# Side-chain edits to a minibinder against a bacterial Dabb protein

An arginine on a helix, with a charged tip and a long stem that other side chains can rest against, marks the site studied here. The target is a bacterial stress-responsive alpha/beta-barrel domain protein of the Dabb family, and the binder is a 94-residue helical miniprotein. All structures and binding outcomes described here come from computational prediction, not measurement.

Target sequence: MIAHIVLFTLKESTPEGIEKAKQLLLSMDGKVEMLRQLEVGVDVIRSPRSADIALYTRFDSLEDLQAYQVHPYHADTVAAYMRSVCSSVVAADYHC

Starting binder sequence: GPRPERYSKEEMRRLARQMMREVREELRNYPRDFRKFRREFEKFFRRELRKGNLGKNSNEVMKVFDKLFKKLRKKFSKEILKKAKIVFFRFFGF

The two are predicted to dock like this:
Amino acid sequence: MIAHIVLFTLKESTPEGIEKAKQLLLSMDGKVEMLRQLEVGVDVIRSPRSADIALYTRFDSLEDLQAYQVHPYHADTVAAYMRSVCSSVVAADYHC
Amino acid sequence: GPRPERYSKEEMRRLARQMMREVREELRNYPRDFRKFRREFEKFFRRELRKGNLGKNSNEVMKVFDKLFKKLRKKFSKEILKKAKIVFFRFFGF
């Protein structure tokens, strides 16, 4: 099993922008079939080293993670939007 | 530590070579498509590198490559582009 964690920092970290991004990330549930788990959290510390949003996802394999990344809803809707509104995106992937 | 917040031209050239080796593997059953993809990629990459558009963080670099994939929609099947895109997401996507 693979965990895929992504930390997003928005160009403009307004409550409205954060909520819109959160809801778009959550919209993958039920549309991207290889997602085994989906959690989206909004940072509560808001320090200089904080990201704005954390995405936690699980997949059965690296192949399923790759299929997720290029899945049209993820790639063309969710990832494209997030790239347009974020100043920083970092990720970690690990066996679990 | 994390990947650099900025890529030098030489780092991007090295990564581009590695990416094309991995795209070749993803397209191992489609060698004509790989050679065509590599030609299109190298032309696009050389132009964007000269413009300085590939020297920012991974998020900005991937935005540039999104433009490449948009241009290639009419030149390659969806299946071929999906296979190549796996590599680009591995290096710069999420």

That arginine is the target's R83, which the binder's third helix meets through N59, M62, K63 and D66. The binder's fourth helix lies along the target's helical stretch from Q66 to D76, and its terminal F94 sits among the target's V6, F8, A79, M82, R83 and V89. Each round edits the baseline, the best design so far.

## Round 1: E48Q+I86R+F89I

With E48Q+I86R+F89I, predicted binding goes down. On the binder's fourth helix, R86 keeps the target's V70 but loses Q66, while I89 keeps the target's Q69 and trades A75 for V70. Binder position 48 makes no lasting contact. Losing both a branched hydrophobe and an aromatic ring may loosen this helix's fit. The edits are dropped.

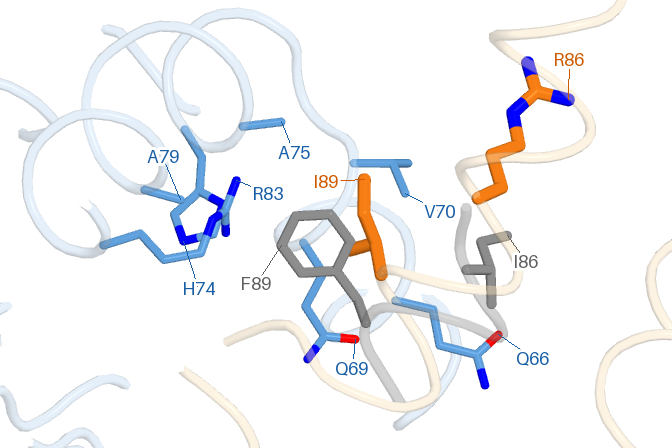
F89I and I86R near target Q66, Q69, V70 and A75, with old side chains gray, new ones orange and target residues blue. In every panel, a dashed line is a polar contact in that particular model; the text goes by what most predictions agree on, which may be fewer bonds.

## Round 2: R3I+K82R+F94Y

According to the prediction, the R3I+K82R+F94Y variant binds worse than the baseline. The binder's Y94 keeps every phenylalanine contact and adds a hydrogen bond to the target's R83 backbone. Binder position 82 still touches the target's V70, and position 3 stays clear. The contacts do not explain the decline, though burying a hydroxyl can be costly. The baseline stands.

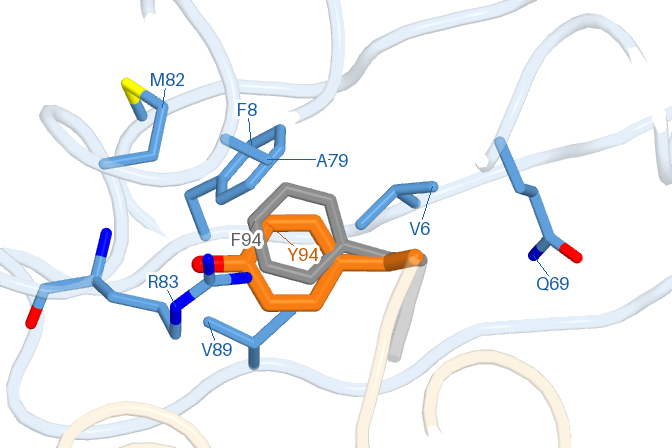
F94Y among target V6, F8, A79, M82, R83 and V89.

## Round 3: A16V+F89H

The computed affinity of the A16V+F89H variant decreases sharply. No reliable complex emerges, so new contacts cannot be read. The binder's F89 lies against the target's Q69 and A75, where histidine would offer a smaller, more polar ring. A16, on the binder's first helix, has no regular target contact, but valine could disturb the fold. Neither edit is kept.

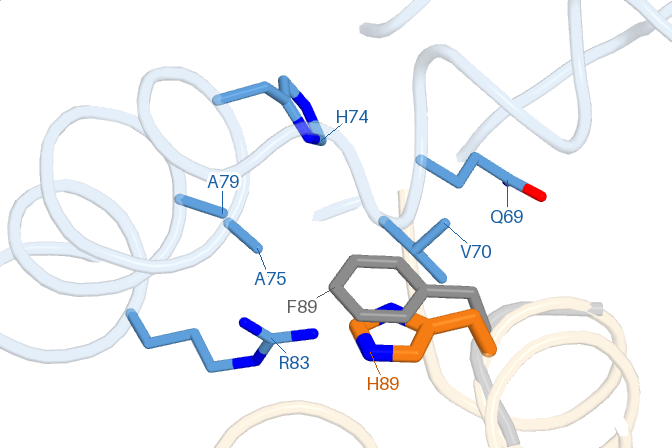
F89H near target Q69, V70, H74 and A75.

## Round 4: D66Q+K82M+K85E

Applied to the baseline, D66Q+K82M+K85E strongly disfavors predicted binding, and the model cannot place the binder with confidence. In the baseline, the binder's D66 forms a salt bridge with the target's R83, and its K85 with the target's D76; its K82 and K85 also touch the target's V70. The edits remove both charge pairs and would set an acid against an acid, a plausible cause. All are discarded.

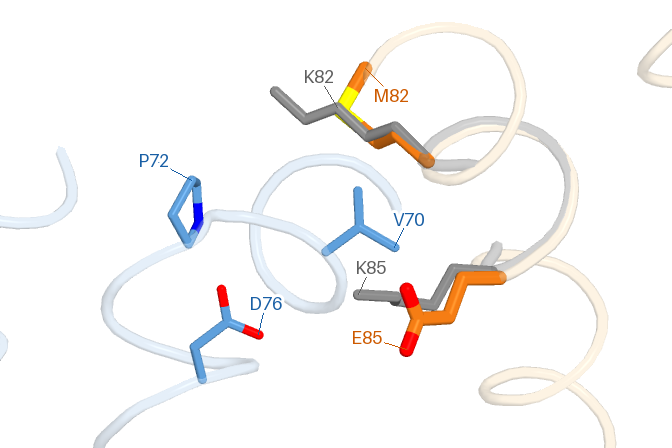
K82M and K85E, laid onto the earlier design's pose, near target V70, P72 and D76.

## Round 5: R3F+F89T+R90H

R3F+F89T+R90H appears to impair modelled binding severely, leaving the binder's position uncertain. In the baseline, the binder's R3 has no stable contact and its R90 only grazes the target's Q66. Suspicion therefore falls on F89T, since threonine is too small to cover the target's Q69 and A75 as a ring does, and is a poor helix former. The baseline is unchanged.

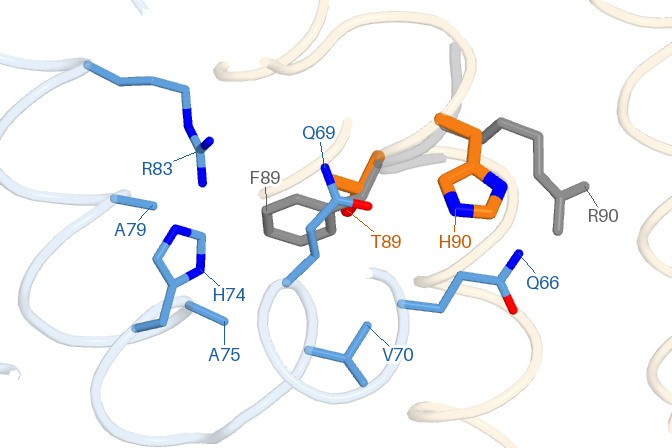
F89T and R90H, laid onto the earlier design's pose, near target Q66, Q69 and A75.

## Round 6: N57F+R90Q+F94R

In the N57F+R90Q+F94R variant, predicted recognition of the target is far poorer than in the baseline, with no dependable binding mode. N57F removes a binder loop's hydrogen bond to the target's S87 backbone, and F94R would push a charge into a largely nonpolar pocket. Either seems more disruptive than changing the binder's marginal R90. The variant is set aside.

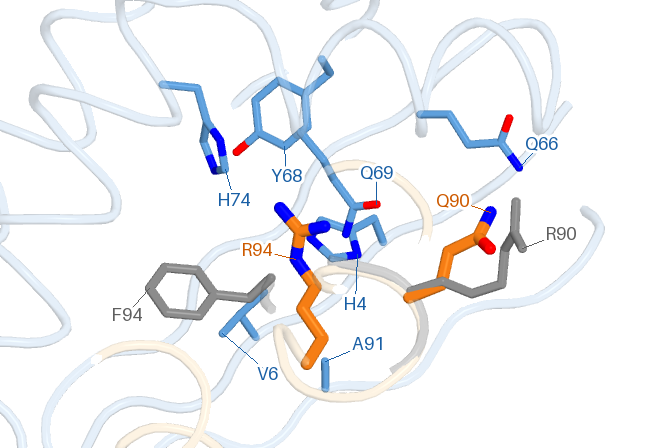
F94R and R90Q, laid onto the earlier design's pose, near target H4, V6, Q66 and H74.

## Round 7: E60Q+F89N

E60Q+F89N sends predicted binding down. The binder's N89 reaches the target's Q69 but not A75, and its I86 loses the target's V70. E60Q gives up only a faint touch on the target's K11 and C86. A small amide probably supports the fourth helix less well than phenylalanine. Both edits are dropped.

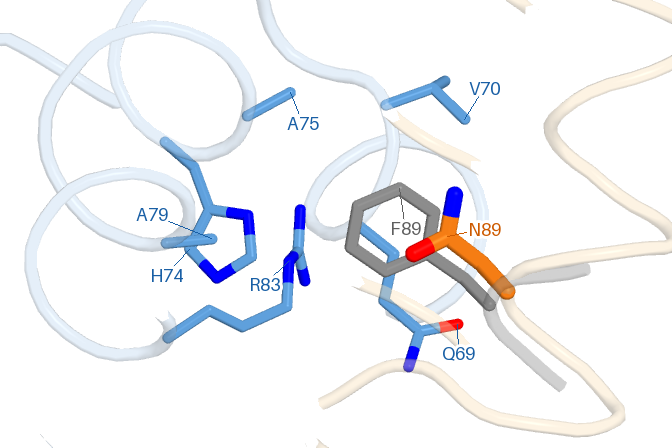
F89N near target Q69, V70 and A75.

## Round 8: N57D+M62Q

The N57D+M62Q variant is predicted to bind far worse than the baseline, and yields no trustworthy arrangement. Unlike the binder's N57, aspartate cannot donate a side-chain hydrogen bond, which may cost the link to the target's S87 backbone. Glutamine is also a more polar cover for the target's R83 than the binder's M62. The two effects cannot be separated, and the baseline stays.

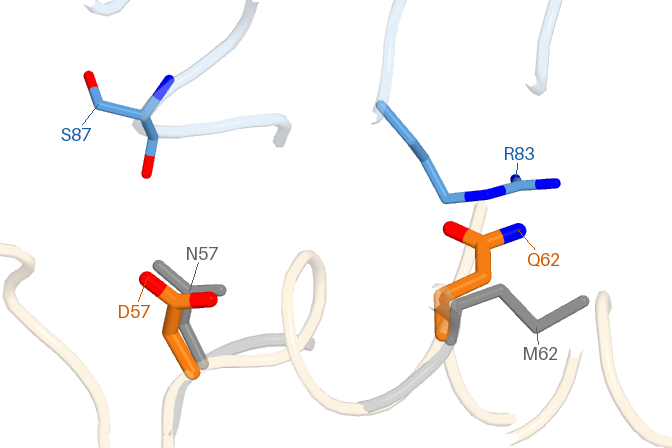
M62Q and N57D, laid onto the earlier design's pose, near target R83 and S87.

## Round 9: D66V+R90I

The expected affinity of the D66V+R90I variant falls steeply, and its docking is uncertain. Valine cannot replace the binder's D66 in pairing with the target's R83, and isoleucine replaces a binder arginine that just brushes the target's Q66. Two beta-branched hydrophobes may suit these polar helical positions badly. Neither is carried forward.

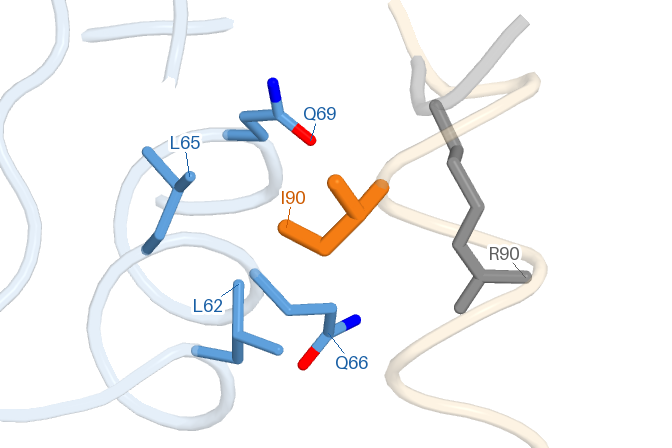
R90I near target L62, L65, Q66 and Q69.

## Round 10: I86H+F94L

On the baseline, I86H+F94L heavily disfavors computed binding, with no convincing complex. Histidine replaces the binder's nonpolar contact with the target's Q66 and V70. Leucine keeps binder position 94 hydrophobic but probably fills less of the pocket than a ring. The baseline is retained.

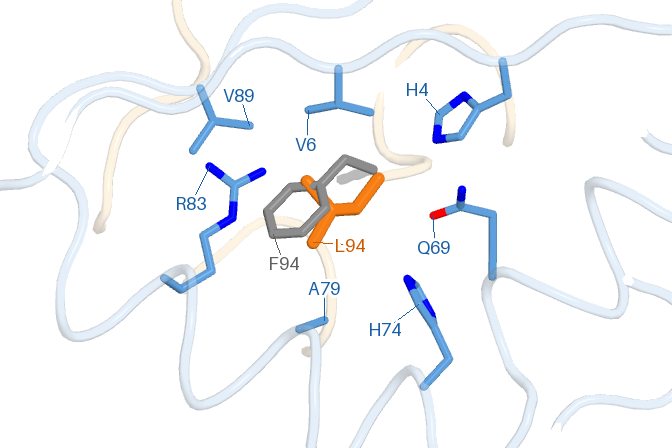
F94L near target H4, V6, H74, A79 and V89.

## Round 11: D66E+E79K

D66E+E79K appears to weaken predicted binding. The binder's longer E66 preserves the salt bridge to the target's R83 and also rests against that residue. Position 79, on the binder's fourth helix, makes no persistent contact with either charge. These contacts leave the decline unexplained, and the pair is not kept.

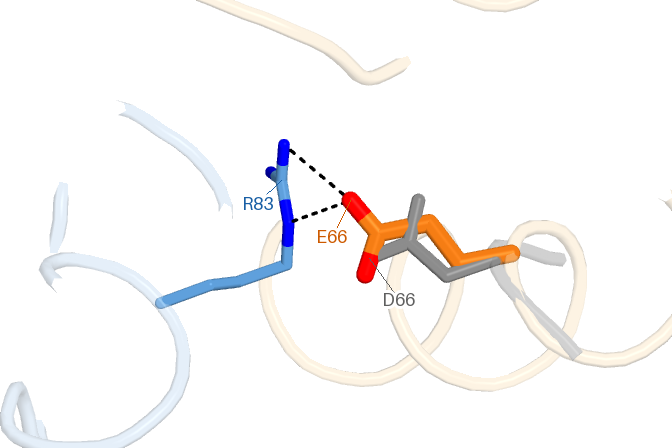
D66E beside target R83.

## Round 12: N59T+E60K+R90K

Modelled recognition of the target is much poorer with N59T+E60K+R90K. The binder's T59 still lies against the target's R83 and V89, but loses asparagine's hydrogen bonds to the R83 and C86 backbone. The binder's K63 also slips off R83, while positions 60 and 90 are marginal before and after. The lost hydrogen bonds are the likeliest cause. The edits are discarded.

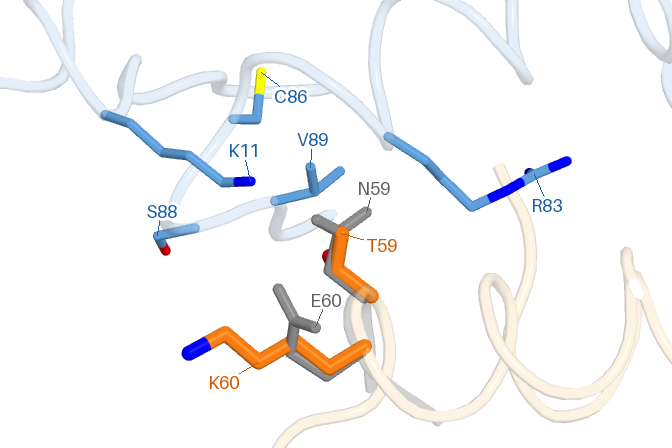
N59T and E60K near target K11, R83, C86 and V89.

## Round 13: K63Q+K85R

With K63Q+K85R, predicted binding goes up. The binder's Q63 stays against the target's R83 without placing a positive charge near the target's K11. The binder's R85 keeps both the target's V70 and the salt bridge to D76, while its F89 gains V70 and its K82 loses it. Relieved repulsion is a plausible reason, although neither edit is tested alone. This variant becomes the baseline.

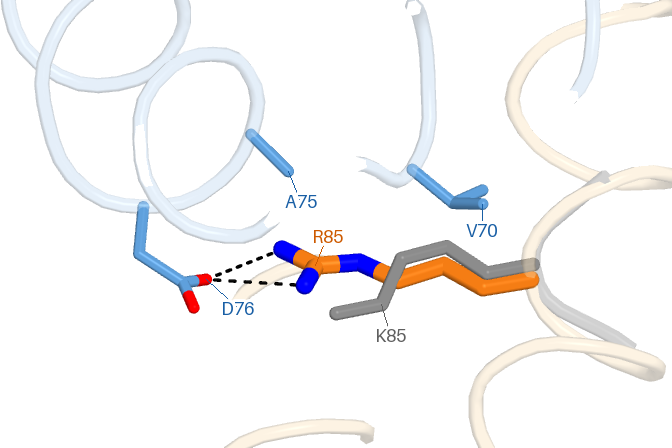
K85R near target V70, A75 and D76.

## Round 14: R3Q+F94M

According to the prediction, the R3Q+F94M variant binds far worse than the baseline. The binder's M94 loses the target's V6, and its backbone hydrogen bond moves from the target's H74 to Q69. R3Q removes only a slight touch on the target's A91. A flexible, slimmer chain seems to seat the terminus less well than a ring. The baseline holds.

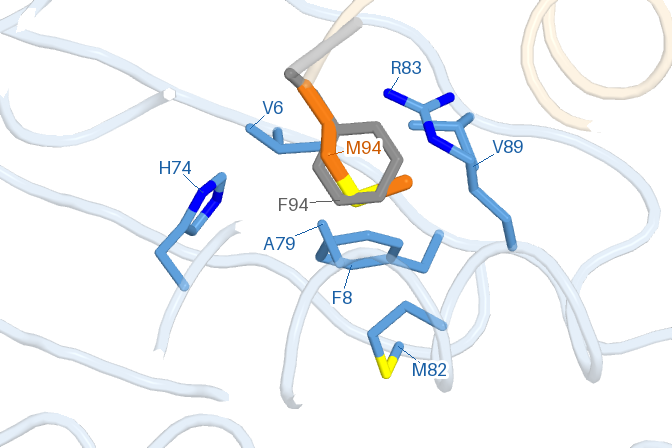
F94M among target V6, F8, H74, A79, M82 and V89.

## Round 15: E26R+K82R+F94W

The predicted affinity of the E26R+K82R+F94W variant increases. The binder's W94 adds packing against the target's L25, L55 and H74, gives up R83, and keeps the other pocket contacts and the backbone hydrogen bond. Binder position 82 shifts from the target's P72 to V70, and R26, on the first helix, now skims the target's Q66. Fuller occupation of the pocket probably contributes, though it is not isolated. All three edits enter the baseline.

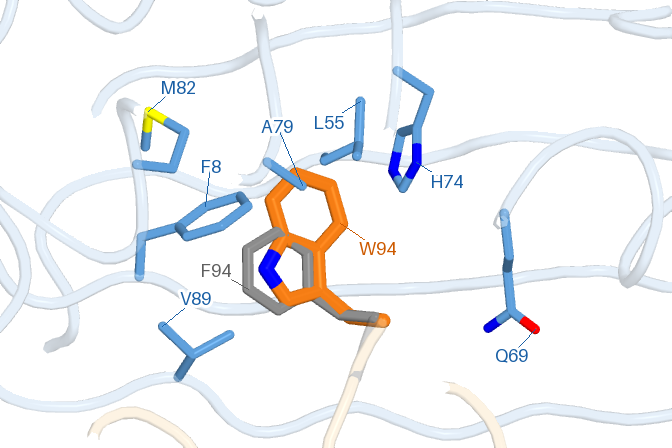
F94W among target F8, L55, H74, A79, M82 and V89.

## Round 16: R3K+N59Q+F89L

Applied to the baseline, R3K+N59Q+F89L greatly disfavors predicted binding. The binder's Q59 retains an amide yet loses both backbone hydrogen bonds, suggesting that length matters. Its L89 keeps the target's V70 and A75 but loses Q69 and H74. The binder's R82 and R85 also leave V70, and a salt bridge from its R73 to the target's D76 disappears. Position 3 loses only a glancing contact. Nothing is carried forward.

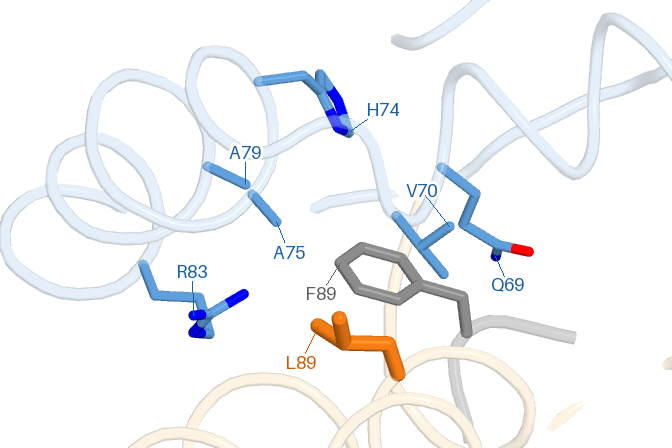
F89L near target Q69, V70, H74 and A75.

## Round 17: R26V+N59H+I86L

R26V+N59H+I86L appears to impair computed binding severely. The binder's H59 keeps the hydrogen bond to the target's C86 backbone, but the one to R83 passes to the binder's Q63. Its L86 makes only light contact where isoleucine sat against the target's Q66 and V70, and its V26 misses Q66. The binder's F89 gains the target's A79 and R83, while its R82 and R85 lose V70 and its R73 loses D76, suggesting a shifted binder. The baseline remains.

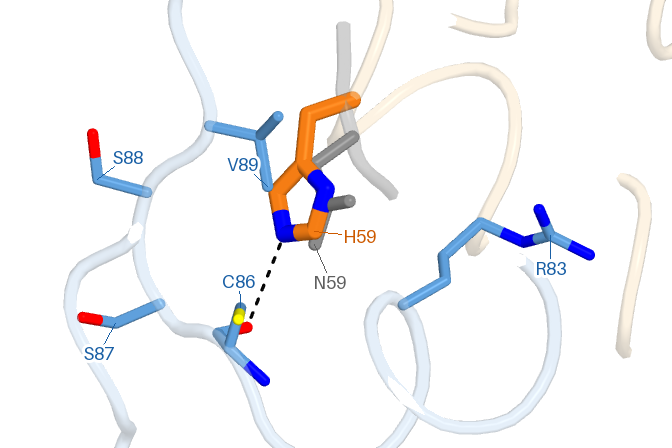
N59H near target R83, C86, S87 and V89.

## Round 18: D33E+D66E+R90Q

In the D33E+D66E+R90Q variant, predicted recognition of the target improves over the baseline. The binder's Q90 settles against the target's Q66, which the arginine did not steadily reach, and its R85 no longer sits near the like-charged target R83. However, the binder's E66 loses the R83 salt bridge and approaches the target's acidic D76, and its F89 loses V70. Binder position 33 stays off the interface. The contacts only partly explain the gain, and D66E and R90Q each appeared in a losing round, so neither earns sole credit. All three edits are kept.

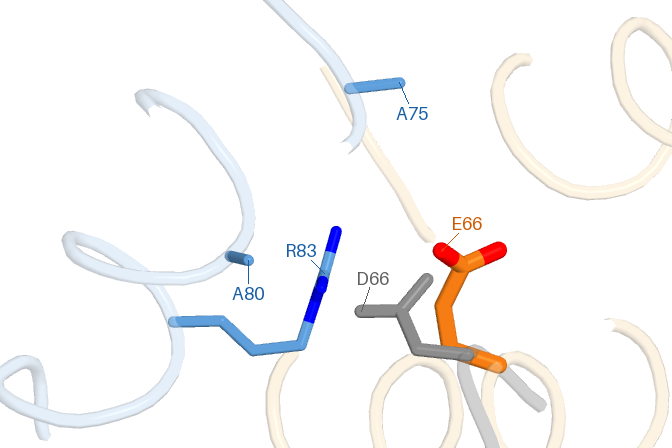
D66E near target A75, A80 and R83.

## The resulting design

The best design carries E26R+D33E+K63Q+D66E+K82R+K85R+R90Q+F94W. It is predicted to bind far better than the start, with a confidently modelled interface in which the binder's R26 hydrogen-bonds to the target's Q66.

Final binder sequence: GPRPERYSKEEMRRLARQMMREVRERLRNYPREFRKFRREFEKFFRRELRKGNLGKNSNEVMQVFEKLFKKLRKKFSKEILRKARIVFFQFFGW

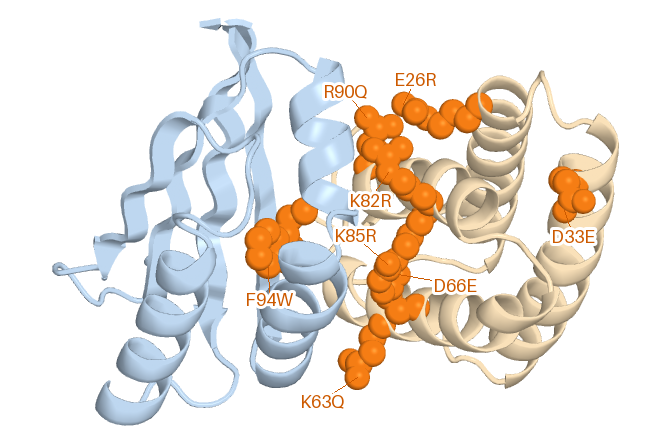
The final complex, with the target pale blue, the binder pale orange and side chains that differ from the start as orange spheres.

## What the predictions favor

Since edits come in groups, these preferences are inferences. The predictions favor a large aromatic at binder position 94, with tryptophan reaching the target's L25 and L55; variants carrying tyrosine, leucine, methionine or arginine there all fare worse. They favor keeping the binder's F89 and I86 against the target's Q66 to A75 stretch, and its N57 and N59 for hydrogen bonds to the target backbone at S87, R83 and C86.

Around the target's R83, the favored binder has methionine at 62, neutral glutamine at 63 and an acid at 66, although that salt bridge proves dispensable. Binder arginines at 73 and 85 pair with the target's D76, the one at 82 covers V70, and R26 and Q90 meet the target's Q66. The changes to avoid are shrinking either aromatic anchor, replacing the two asparagines, putting an acid at binder position 85, and placing positive charge near the target's K11.